Scientist: The target is an Immunity protein 63 domain-containing protein, or possibly one domain of it: MNRYLQVFIEVFSSIIYKYKFEVKSIDDVTILLSKKDFQLEFVMWRETTDIFYNIIISKTKIEKFSISNFIISNMNEQDRNIGVTIDSNDTPFQRNIRALKYFSNLFSRSFSGMLEGDKKWLEDYKNSPYFEEPRIIDR

The starting design is a 63-residue minibinder: NKPLTFEQKDARALRILKEVREEFARQAEEDDDESDEERAERKGRVLSRQLIELYMGPPQEAE

In silico complex, binder last:
């Protein structure tokens, strides 16, 4: 019972519909947008939202890339102009909801290739100051 | 009392990145119970929290 799930589906409805994602809450802080070959993993923990791009290597292996910092740092002015900012008076819950609105806009405008499963972003990511080695997760 | 410009935010983001990486490198050399994997996850959350605040948070004053 993830308390963000309903709001997440509302905020990401256009993305879910257009790109045919399966939406799944796997625990009370984690929501997945899944396709056959990759997942976007959203972790809303306390007052922060963290995002991972999971490349499905096999039934038992995924390659997990921490992408939050990369995509946040690549926001342009239009990506930021959604008429909503995180407010100092927001509760942690409200804070994460506002961040999700920014991320939905950001993915749609500037990172639609990620949503399509195009891996060209990996080259830019590896060359960025925000590159982190992926974690290999056995499942 | 002026809000940060876009360029000032980007410069601060790179400083945050450097400082967080340096702090976690120091922590990795200390004898503690946290695994390398747990430390990397905690580092990612710390960094994400600060960058979200910087770019999406309330206006911050320059300097």
């Amino acid at each position: 019972m993830n308390r963000y799930l309903q709001v997440f589906i509302e905020v990401f409805s256009s993305i879910i519909y257009k790109y045919k994602f399966e939406v799944k809450s796997i625990d009370d802080v984690t929501i997945l947008l899944s396709k056959k070959d990759f997942q976007l993993e959203f972790v809303m923990w306390r007052e922060t939202t963290d995002i991972f791009y999971n490349i499905i290597i096999s039934k038992t292996k995924i390659e997990k890339f921490s992408i939050s910092n990369f995509i946040i740092s690549n926001m342009n002015e239009q990506d930021r102009n959604i008429g909503v900012t995180i407010d100092s008076n927001d509760t942690p819950f409200q804070r994460n909801i506002r961040a999700l609105k920014y991320f939905s806009n950001l993915f749609s405008r500037s990172f639609s290739g990620m949503l399509e499963g195009d891996k060209k972003w990996l080259e830019d990511y590896k060359n960025s100051p925000y590159f982190e080695e992926p974690r290999i997760i056995d499942r | 009392n002026k809000p940060l410009t876009f360029e000032q935010k980007d410069a601060r983001a790179l400083r945050i990145l450097k400082e967080v990486r340096e702090e976690f490198a120091r922590q990795a050399e200390e004898d503690d119970d946290e695994s390398d994997e747990e430390r990397a996850e905690r580092k990612g959350r710390v960094l994400s929290r600060q960058l979200i605040e910087l770019y999406m948070g309330p206006p911050q004053e320059a300097e």

Where is the site?

Colleague: It spans the target's strand residues Trp45, Thr48 and Asp50, helical residues such as Asn69, Ile72, Arg80, Arg95 and Tyr102, and loop residues including Glu47, Met75, Ile86, Pro129 and Tyr130. The starting binder has no reliable placement on it. Every structure and binding verdict here comes from computation, not measurement.

Scientist: Would swapping the start for a mutant with aspartate 10 to glycine, arginine 45 to lysine and leucine 47 to threonine improve our hit?

Colleague: No, it's a predicted setback. Neither design docks convincingly, so contacts can't explain the difference. The start remains the baseline.

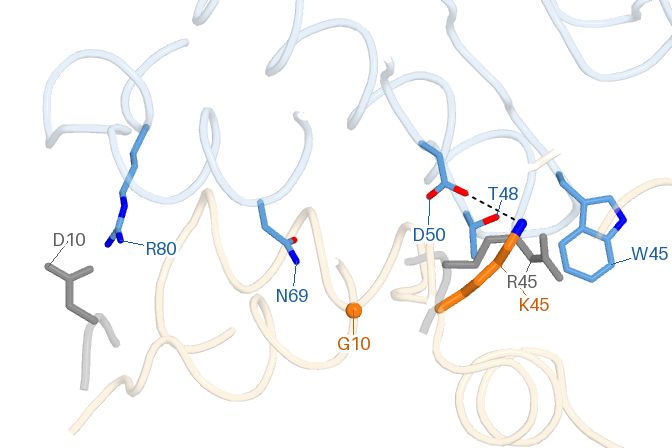
Arginine 45 to lysine and aspartate 10 to glycine with target Trp45, Asp50 and Arg80, showing old side chains in gray, new ones in orange and target residues in blue. Here and below, any dashes link polar atoms that lie close in one sampled model; a bond that most other predictions lack is treated as absent in the text.

Scientist: True or false: glycine 44 to histidine changes binding very little.

Colleague: False; predicted binding improves greatly. A definite pose appears, with His44, in the binder's second helix, hydrogen bonding to target Ser66, Ser68, Asn69 and Glu132. Glycine has no side chain to offer this polar patch and tends to loosen helices, so either effect may matter. This becomes the baseline.

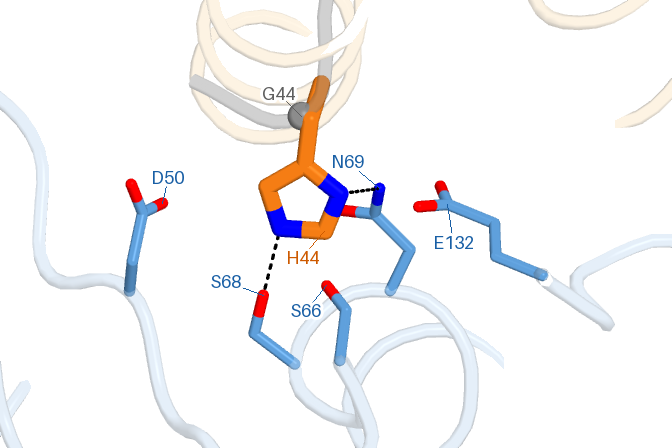
Glycine 44 to histidine with target Ser66, Ser68, Asn69 and Glu132.

Scientist: Would leucine 17 to tryptophan, glutamate 37 to tyrosine and arginine 45 to tryptophan be worth keeping?

Colleague: No, modelled binding declines sharply, and the pose is lost. In the baseline, Leu17 in the first helix rests on target Pro129 and Tyr130, Glu37 forms a salt bridge with target Arg135, and Arg45 lies against target Trp45. Bulky rings may not fit, and both charges go, but no single substitution can be blamed.

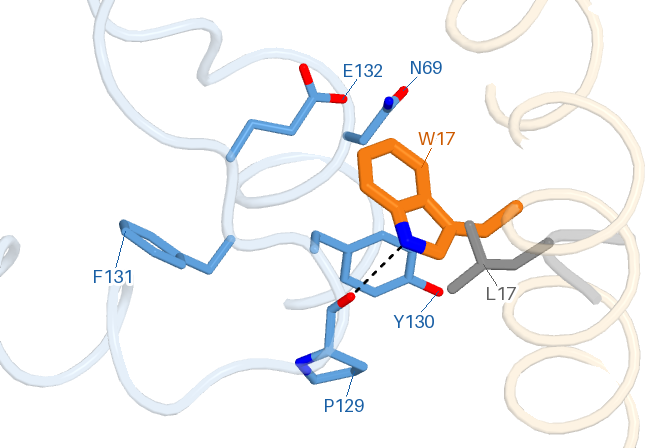
Leucine 17 to tryptophan with target Pro129 and Tyr130.

Scientist: What happens with alanine 13 to leucine, leucine 17 to isoleucine and methionine 56 to glutamate?

Colleague: Binding probably deteriorates badly, with no dependable pose predicted. Ala13 only grazes target Tyr130, whereas Met56 nestles among target Met75, Ala99, Tyr102 and Phe103. Burying a charge in that greasy pocket is a plausible cause, though the first-helix substitutions could contribute.

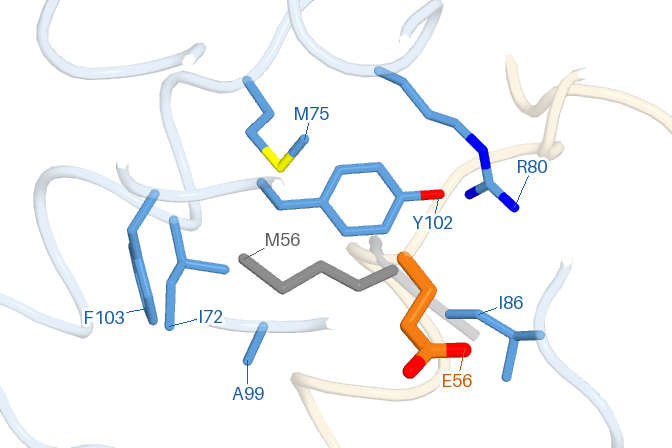
Methionine 56 to glutamate, laid onto the earlier pose, with target Met75, Ala99, Tyr102 and Phe103.

Scientist: Had the binder carried valine 46 to alanine, glutamate 53 to aspartate and glutamate 63 to aspartate, would it hold on more firmly?

Colleague: Yes, more firmly in the prediction. Asp53 forms a salt bridge with target Arg95 that the longer glutamate lacks, while positions 46 and 63 make no lasting contact either way. Elsewhere, Arg45 pairs with target Asp50, Leu47 meets target Tyr130, and Met56 gains a backbone-to-backbone hydrogen bond with target Ile86. Phe6 and Pro58 lose packing on target Arg80 and Ile86, respectively. The credit can't be divided, and all three substitutions enter the baseline.

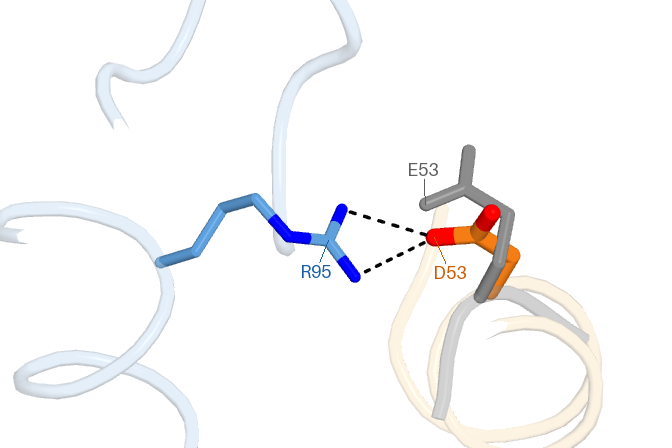
Glutamate 53 to aspartate with target Arg95.

Scientist: Would switching to tyrosine 55 to leucine be an improvement?

Colleague: No, it's a large predicted setback. Tyr55, in the second helix, lies against target Ile72, Ser73 and Met75, and its backbone hydrogen bonds to target Arg80. With leucine, the pose becomes uncertain. Leucine is hydrophobic too, so this surface seems to need the breadth or flatness of a ring.

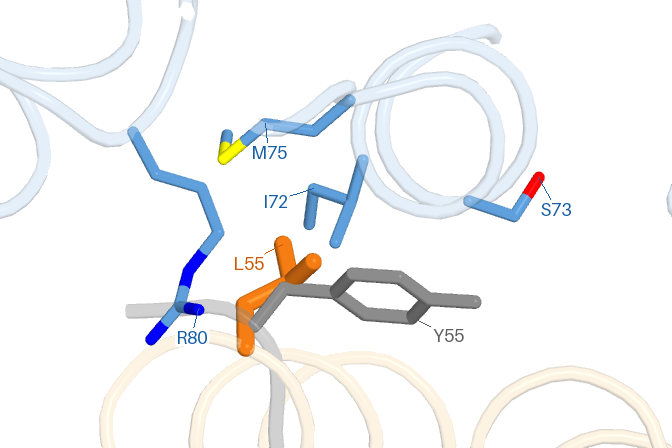
Tyrosine 55 to leucine, laid onto the earlier pose, with target Ile72, Ser73, Met75 and Arg80.

Scientist: True or false: aspartate 10 to asparagine, leucine 47 to isoleucine and aspartate 53 to asparagine together change binding very little.

Colleague: True, as modelled. Position 10 still just brushes target Ser73. Ile47 keeps target Asn69 but loses Tyr130, Asn53 trades the salt bridge with target Arg95 for a hydrogen bond, and His44 adds packing on target Asn69. These similarly sized replacements seem tolerated as a set, but the baseline stays.

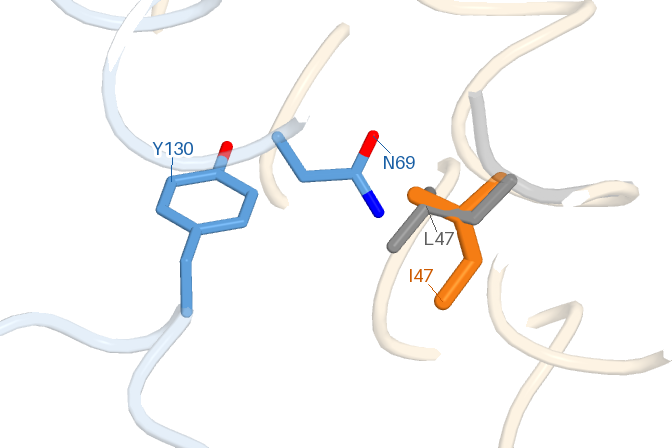
Leucine 47 to isoleucine with target Asn69 and Tyr130.

Scientist: If alanine 13 to proline were adopted, would it be worth keeping?

Colleague: No, predicted binding falls steeply and no clear pose survives. Ala13 hardly reaches target Tyr130, so lost contact explains little. Proline lacks the backbone hydrogen a helix needs, and probably distorts the binder's first helix.

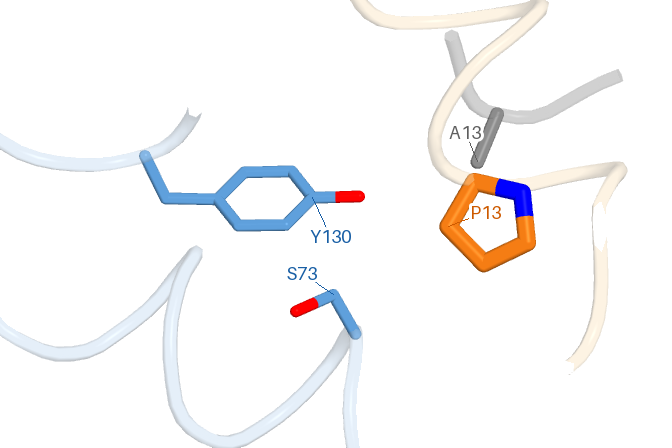
Alanine 13 to proline with target Ser73 and Tyr130.

Scientist: What happens when the binder carries histidine 44 to serine?

Colleague: Binding probably stays level, by the prediction. Ser44 gives up the bonds to target Ser66, Ser68 and Glu132 but hydrogen bonds to target Asn69 through both side chain and backbone. The backbone of binder Ser48 now bonds to that asparagine too. A small polar residue apparently suffices, so the earlier gain over glycine needn't depend on histidine's ring. His44 stays.

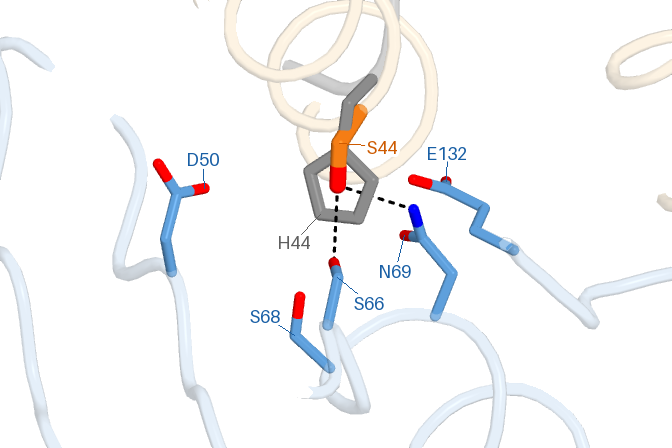
Histidine 44 to serine with target Ser66, Ser68, Asn69 and Glu132.

Scientist: With arginine 49 to serine, methionine 56 to glutamine and proline 58 to isoleucine, would the binder grip more firmly?

Colleague: No, it's expected to grip far less firmly, with no settled pose. Serine can't reproduce Arg49's salt bridge with target Glu47, and glutamine brings a polar amide to Met56's hydrophobic pocket. Pro58, in the binder's tail, only skims target Thr85 and Ile86. The first two look the likelier causes, but neither is isolated.

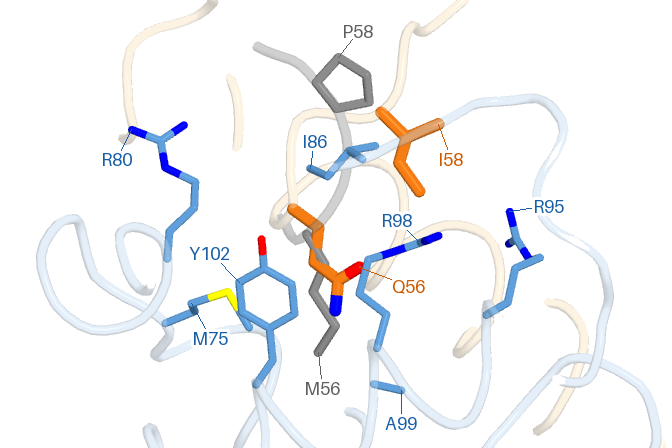
Methionine 56 to glutamine and proline 58 to isoleucine with target Met75, Ile86, Ala99 and Tyr102.

Scientist: Would trading the baseline for arginine 21 to histidine, isoleucine 52 to alanine and tyrosine 55 to arginine improve our hit?

Colleague: No, that's a major predicted setback, without a trustworthy pose. Arg21 hydrogen bonds to the backbone of target Pro129, which histidine may be too short to reach. Ile52 and Tyr55 both cover target Ile72, so shrinking one and charging the other plausibly spoils that hydrophobic contact.

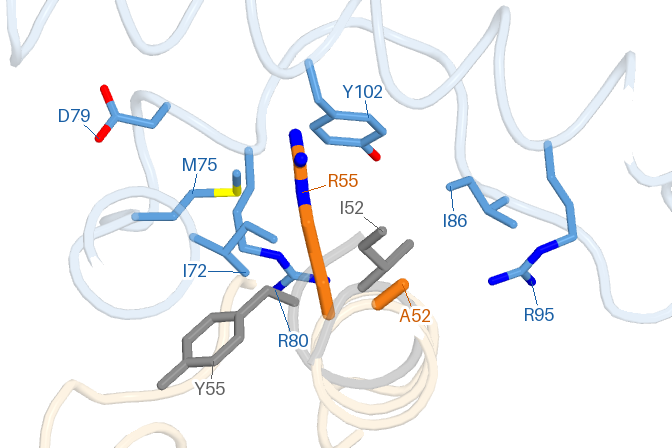
Tyrosine 55 to arginine and isoleucine 52 to alanine, laid onto the earlier pose, with target Ile72, Met75 and Arg80.

Scientist: True or false: leucine 17 to valine, leucine 47 to histidine and arginine 49 to asparagine make little difference.

Colleague: False; computed binding deteriorates greatly and the placement is no longer reliable. Both leucines pack against target Tyr130, and their replacements are shorter or more polar. Asparagine also lacks the charge to pair with target Glu47. Any of these could be responsible.

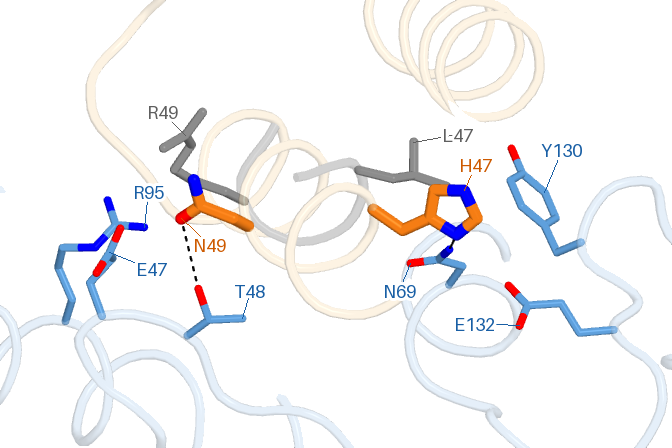
Arginine 49 to asparagine and leucine 47 to histidine with target Glu47, Asn69 and Tyr130.

Scientist: Would methionine 56 to tyrosine be worth adopting?

Colleague: No, predicted binding drops heavily, and this substitution alone costs the pose. Met56 fits among target Met75, Ile86, Ala99, Tyr102 and Phe103. That pocket presumably suits a flexible, nonpolar chain better than a rigid ring tipped with a hydroxyl.

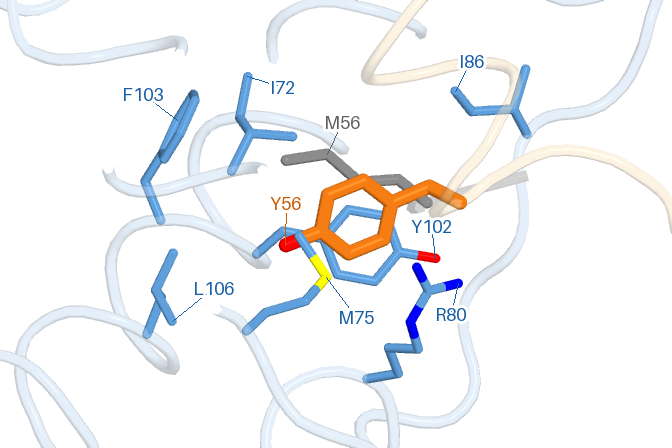
Methionine 56 to tyrosine with target Met75, Ile86, Tyr102 and Phe103.

Scientist: What happens with arginine 49 to glutamate, aspartate 53 to glutamate and methionine 56 to phenylalanine?

Colleague: Binding probably deteriorates severely, and the model finds no convincing pose. Glu49 would put a negative charge beside target Glu47, and Phe56 may crowd the pocket. Position 53 no longer pairs with target Arg95, though an earlier baseline docks with glutamate there. Phenylalanine's own effect remains unknown.

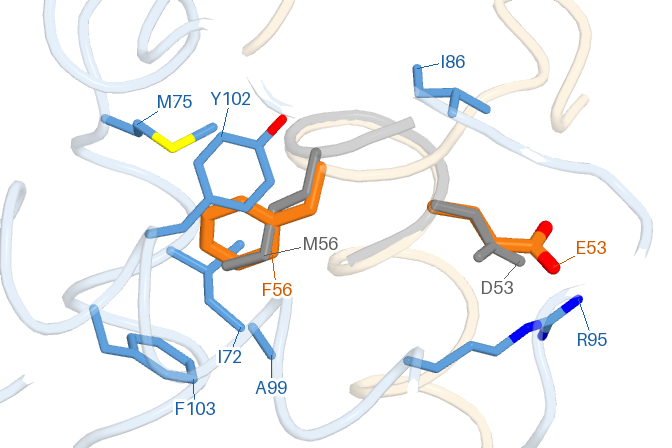
Methionine 56 to phenylalanine and aspartate 53 to glutamate with target Met75, Arg95, Tyr102 and Phe103.

Scientist: Given lysine 9 to methionine, tyrosine 55 to phenylalanine and glutamate 61 to phenylalanine, would the binder hold more firmly?

Colleague: Yes, the modelled hold is firmer. Lys9 puts a positive charge near target Arg80, whereas Met9 packs against it, plausibly relieving repulsion. Phe55 keeps the ring contacts with target Ile72, Ser73 and Met75 but loses the backbone bond to target Arg80, which binder Leu4 now engages. Position 61 has no stable contact before or after.

Elsewhere, Phe6 gains target Asn74, His44 exchanges its hydrogen bond to target Asn69 for one to Asp50, and the salt bridges of binder Glu37 and Arg45 disappear. The gain belongs to the whole set, which becomes the baseline.

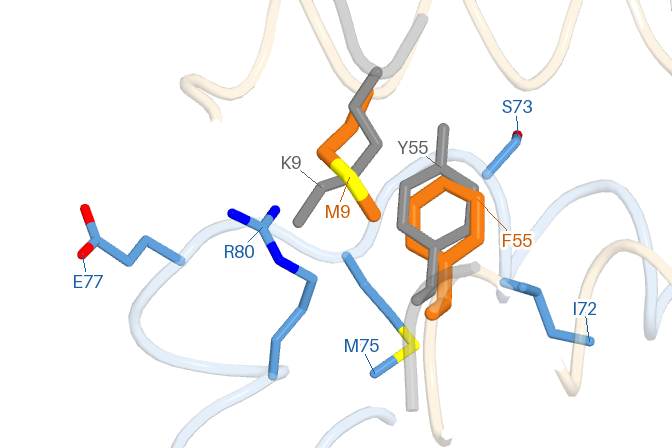
Tyrosine 55 to phenylalanine and lysine 9 to methionine with target Ile72, Ser73, Met75 and Arg80.

Scientist: Would moving to serine 48 to leucine, phenylalanine 55 to tyrosine and glycine 57 to lysine improve our hit?

Colleague: No, it's predicted to be a lateral change. Leu48 replaces a hydrogen bond to target Asn69 with packing on target Thr48 and Asp50. Tyr55 keeps the ring contacts and adds hydrogen bonds with target Ser73 and Arg80. Where Gly57 scarcely meets target Ile86, Lys57 packs on it and bonds through its backbone to target Arg80 and Tyr102, while binder Leu4 loses its bond. The added contacts bring no net gain, so the baseline holds.

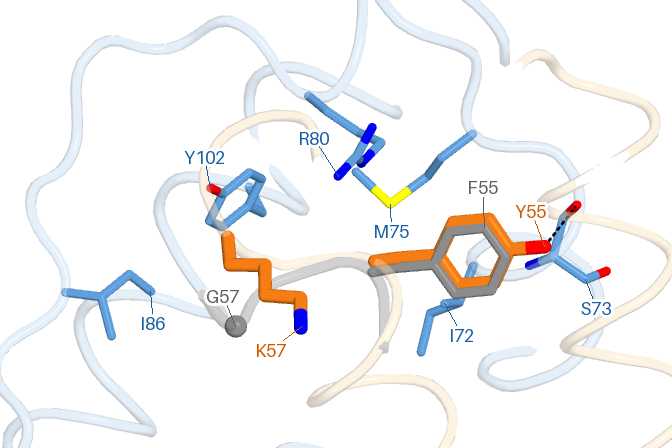
Phenylalanine 55 to tyrosine and glycine 57 to lysine with target Ser73, Arg80, Ile86 and Tyr102.

Scientist: True or false: aspartate 53 to asparagine, on its own, changes binding very little.

Colleague: True, in the prediction. The salt bridge with target Arg95 vanishes and Asn53 finds no lasting partner, while His44 picks up packing on target Glu132. That bridge therefore seems dispensable in this design, although Asp53 stays.

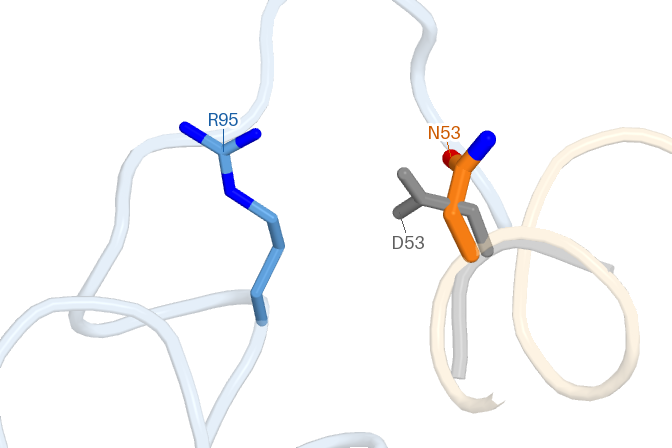
Aspartate 53 to asparagine with target Arg95.

Scientist: Would arginine 45 to methionine, isoleucine 52 to histidine and phenylalanine 55 to glycine be worth keeping?

Colleague: No, expected binding declines drastically, leaving no credible pose. Arg45 lies on target Trp45, and Ile52 on target Thr48 and Ile72. Histidine makes the latter contact more polar, and glycine strips away the neighboring ring altogether. That fits the leucine result at 55, though the effects here are inseparable.

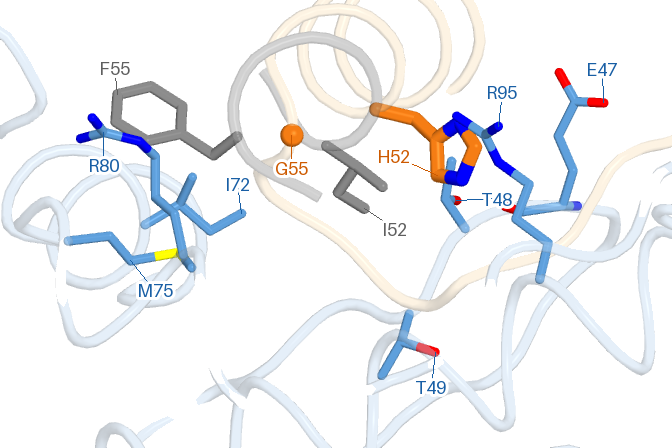
Phenylalanine 55 to glycine and isoleucine 52 to histidine, laid onto the earlier pose, with target Thr48, Ile72 and Met75.

Scientist: Which design comes out best overall?

Colleague: The one carrying Met9, His44, Ala46, Asp53, Phe55, Phe61 and Asp63. It has a confident modelled interface and far better predicted binding than the start.

Its sequence is: NKPLTFEQMDARALRILKEVREEFARQAEEDDDESDEERAERKHRALSRQLIDLFMGPPQFAD

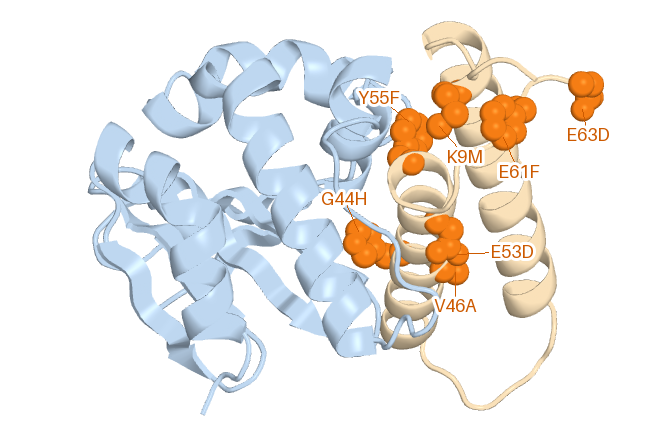
The final complex, with the target pale blue, the binder pale orange and side chains that differ from the start as orange spheres.

Scientist: So what does this target want from a binder?

Colleague: The predictions favor a second helix with an aromatic ring at 55, phenylalanine or tyrosine, over target Ile72 and Met75, and methionine at 56 in the pocket by target Ala99, Tyr102 and Phe103. Position 44 wants a hydrogen-bonding side chain, with histidine and serine both serving, while 53 accepts aspartate or asparagine.

Less certainly, because they only change in groups, the predictions favor Ile52 on target Ile72, Arg49 against target Glu47, leucine or isoleucine at 47 by target Asn69, Leu17 and Arg21 at the target's Pro129 loop, and an uncharged residue at 9 beside target Arg80.

They argue against glycine at 44, proline at 13 in the first helix, losing the ring at 55, and putting tyrosine at 56, where polar or charged residues and phenylalanine are also suspect.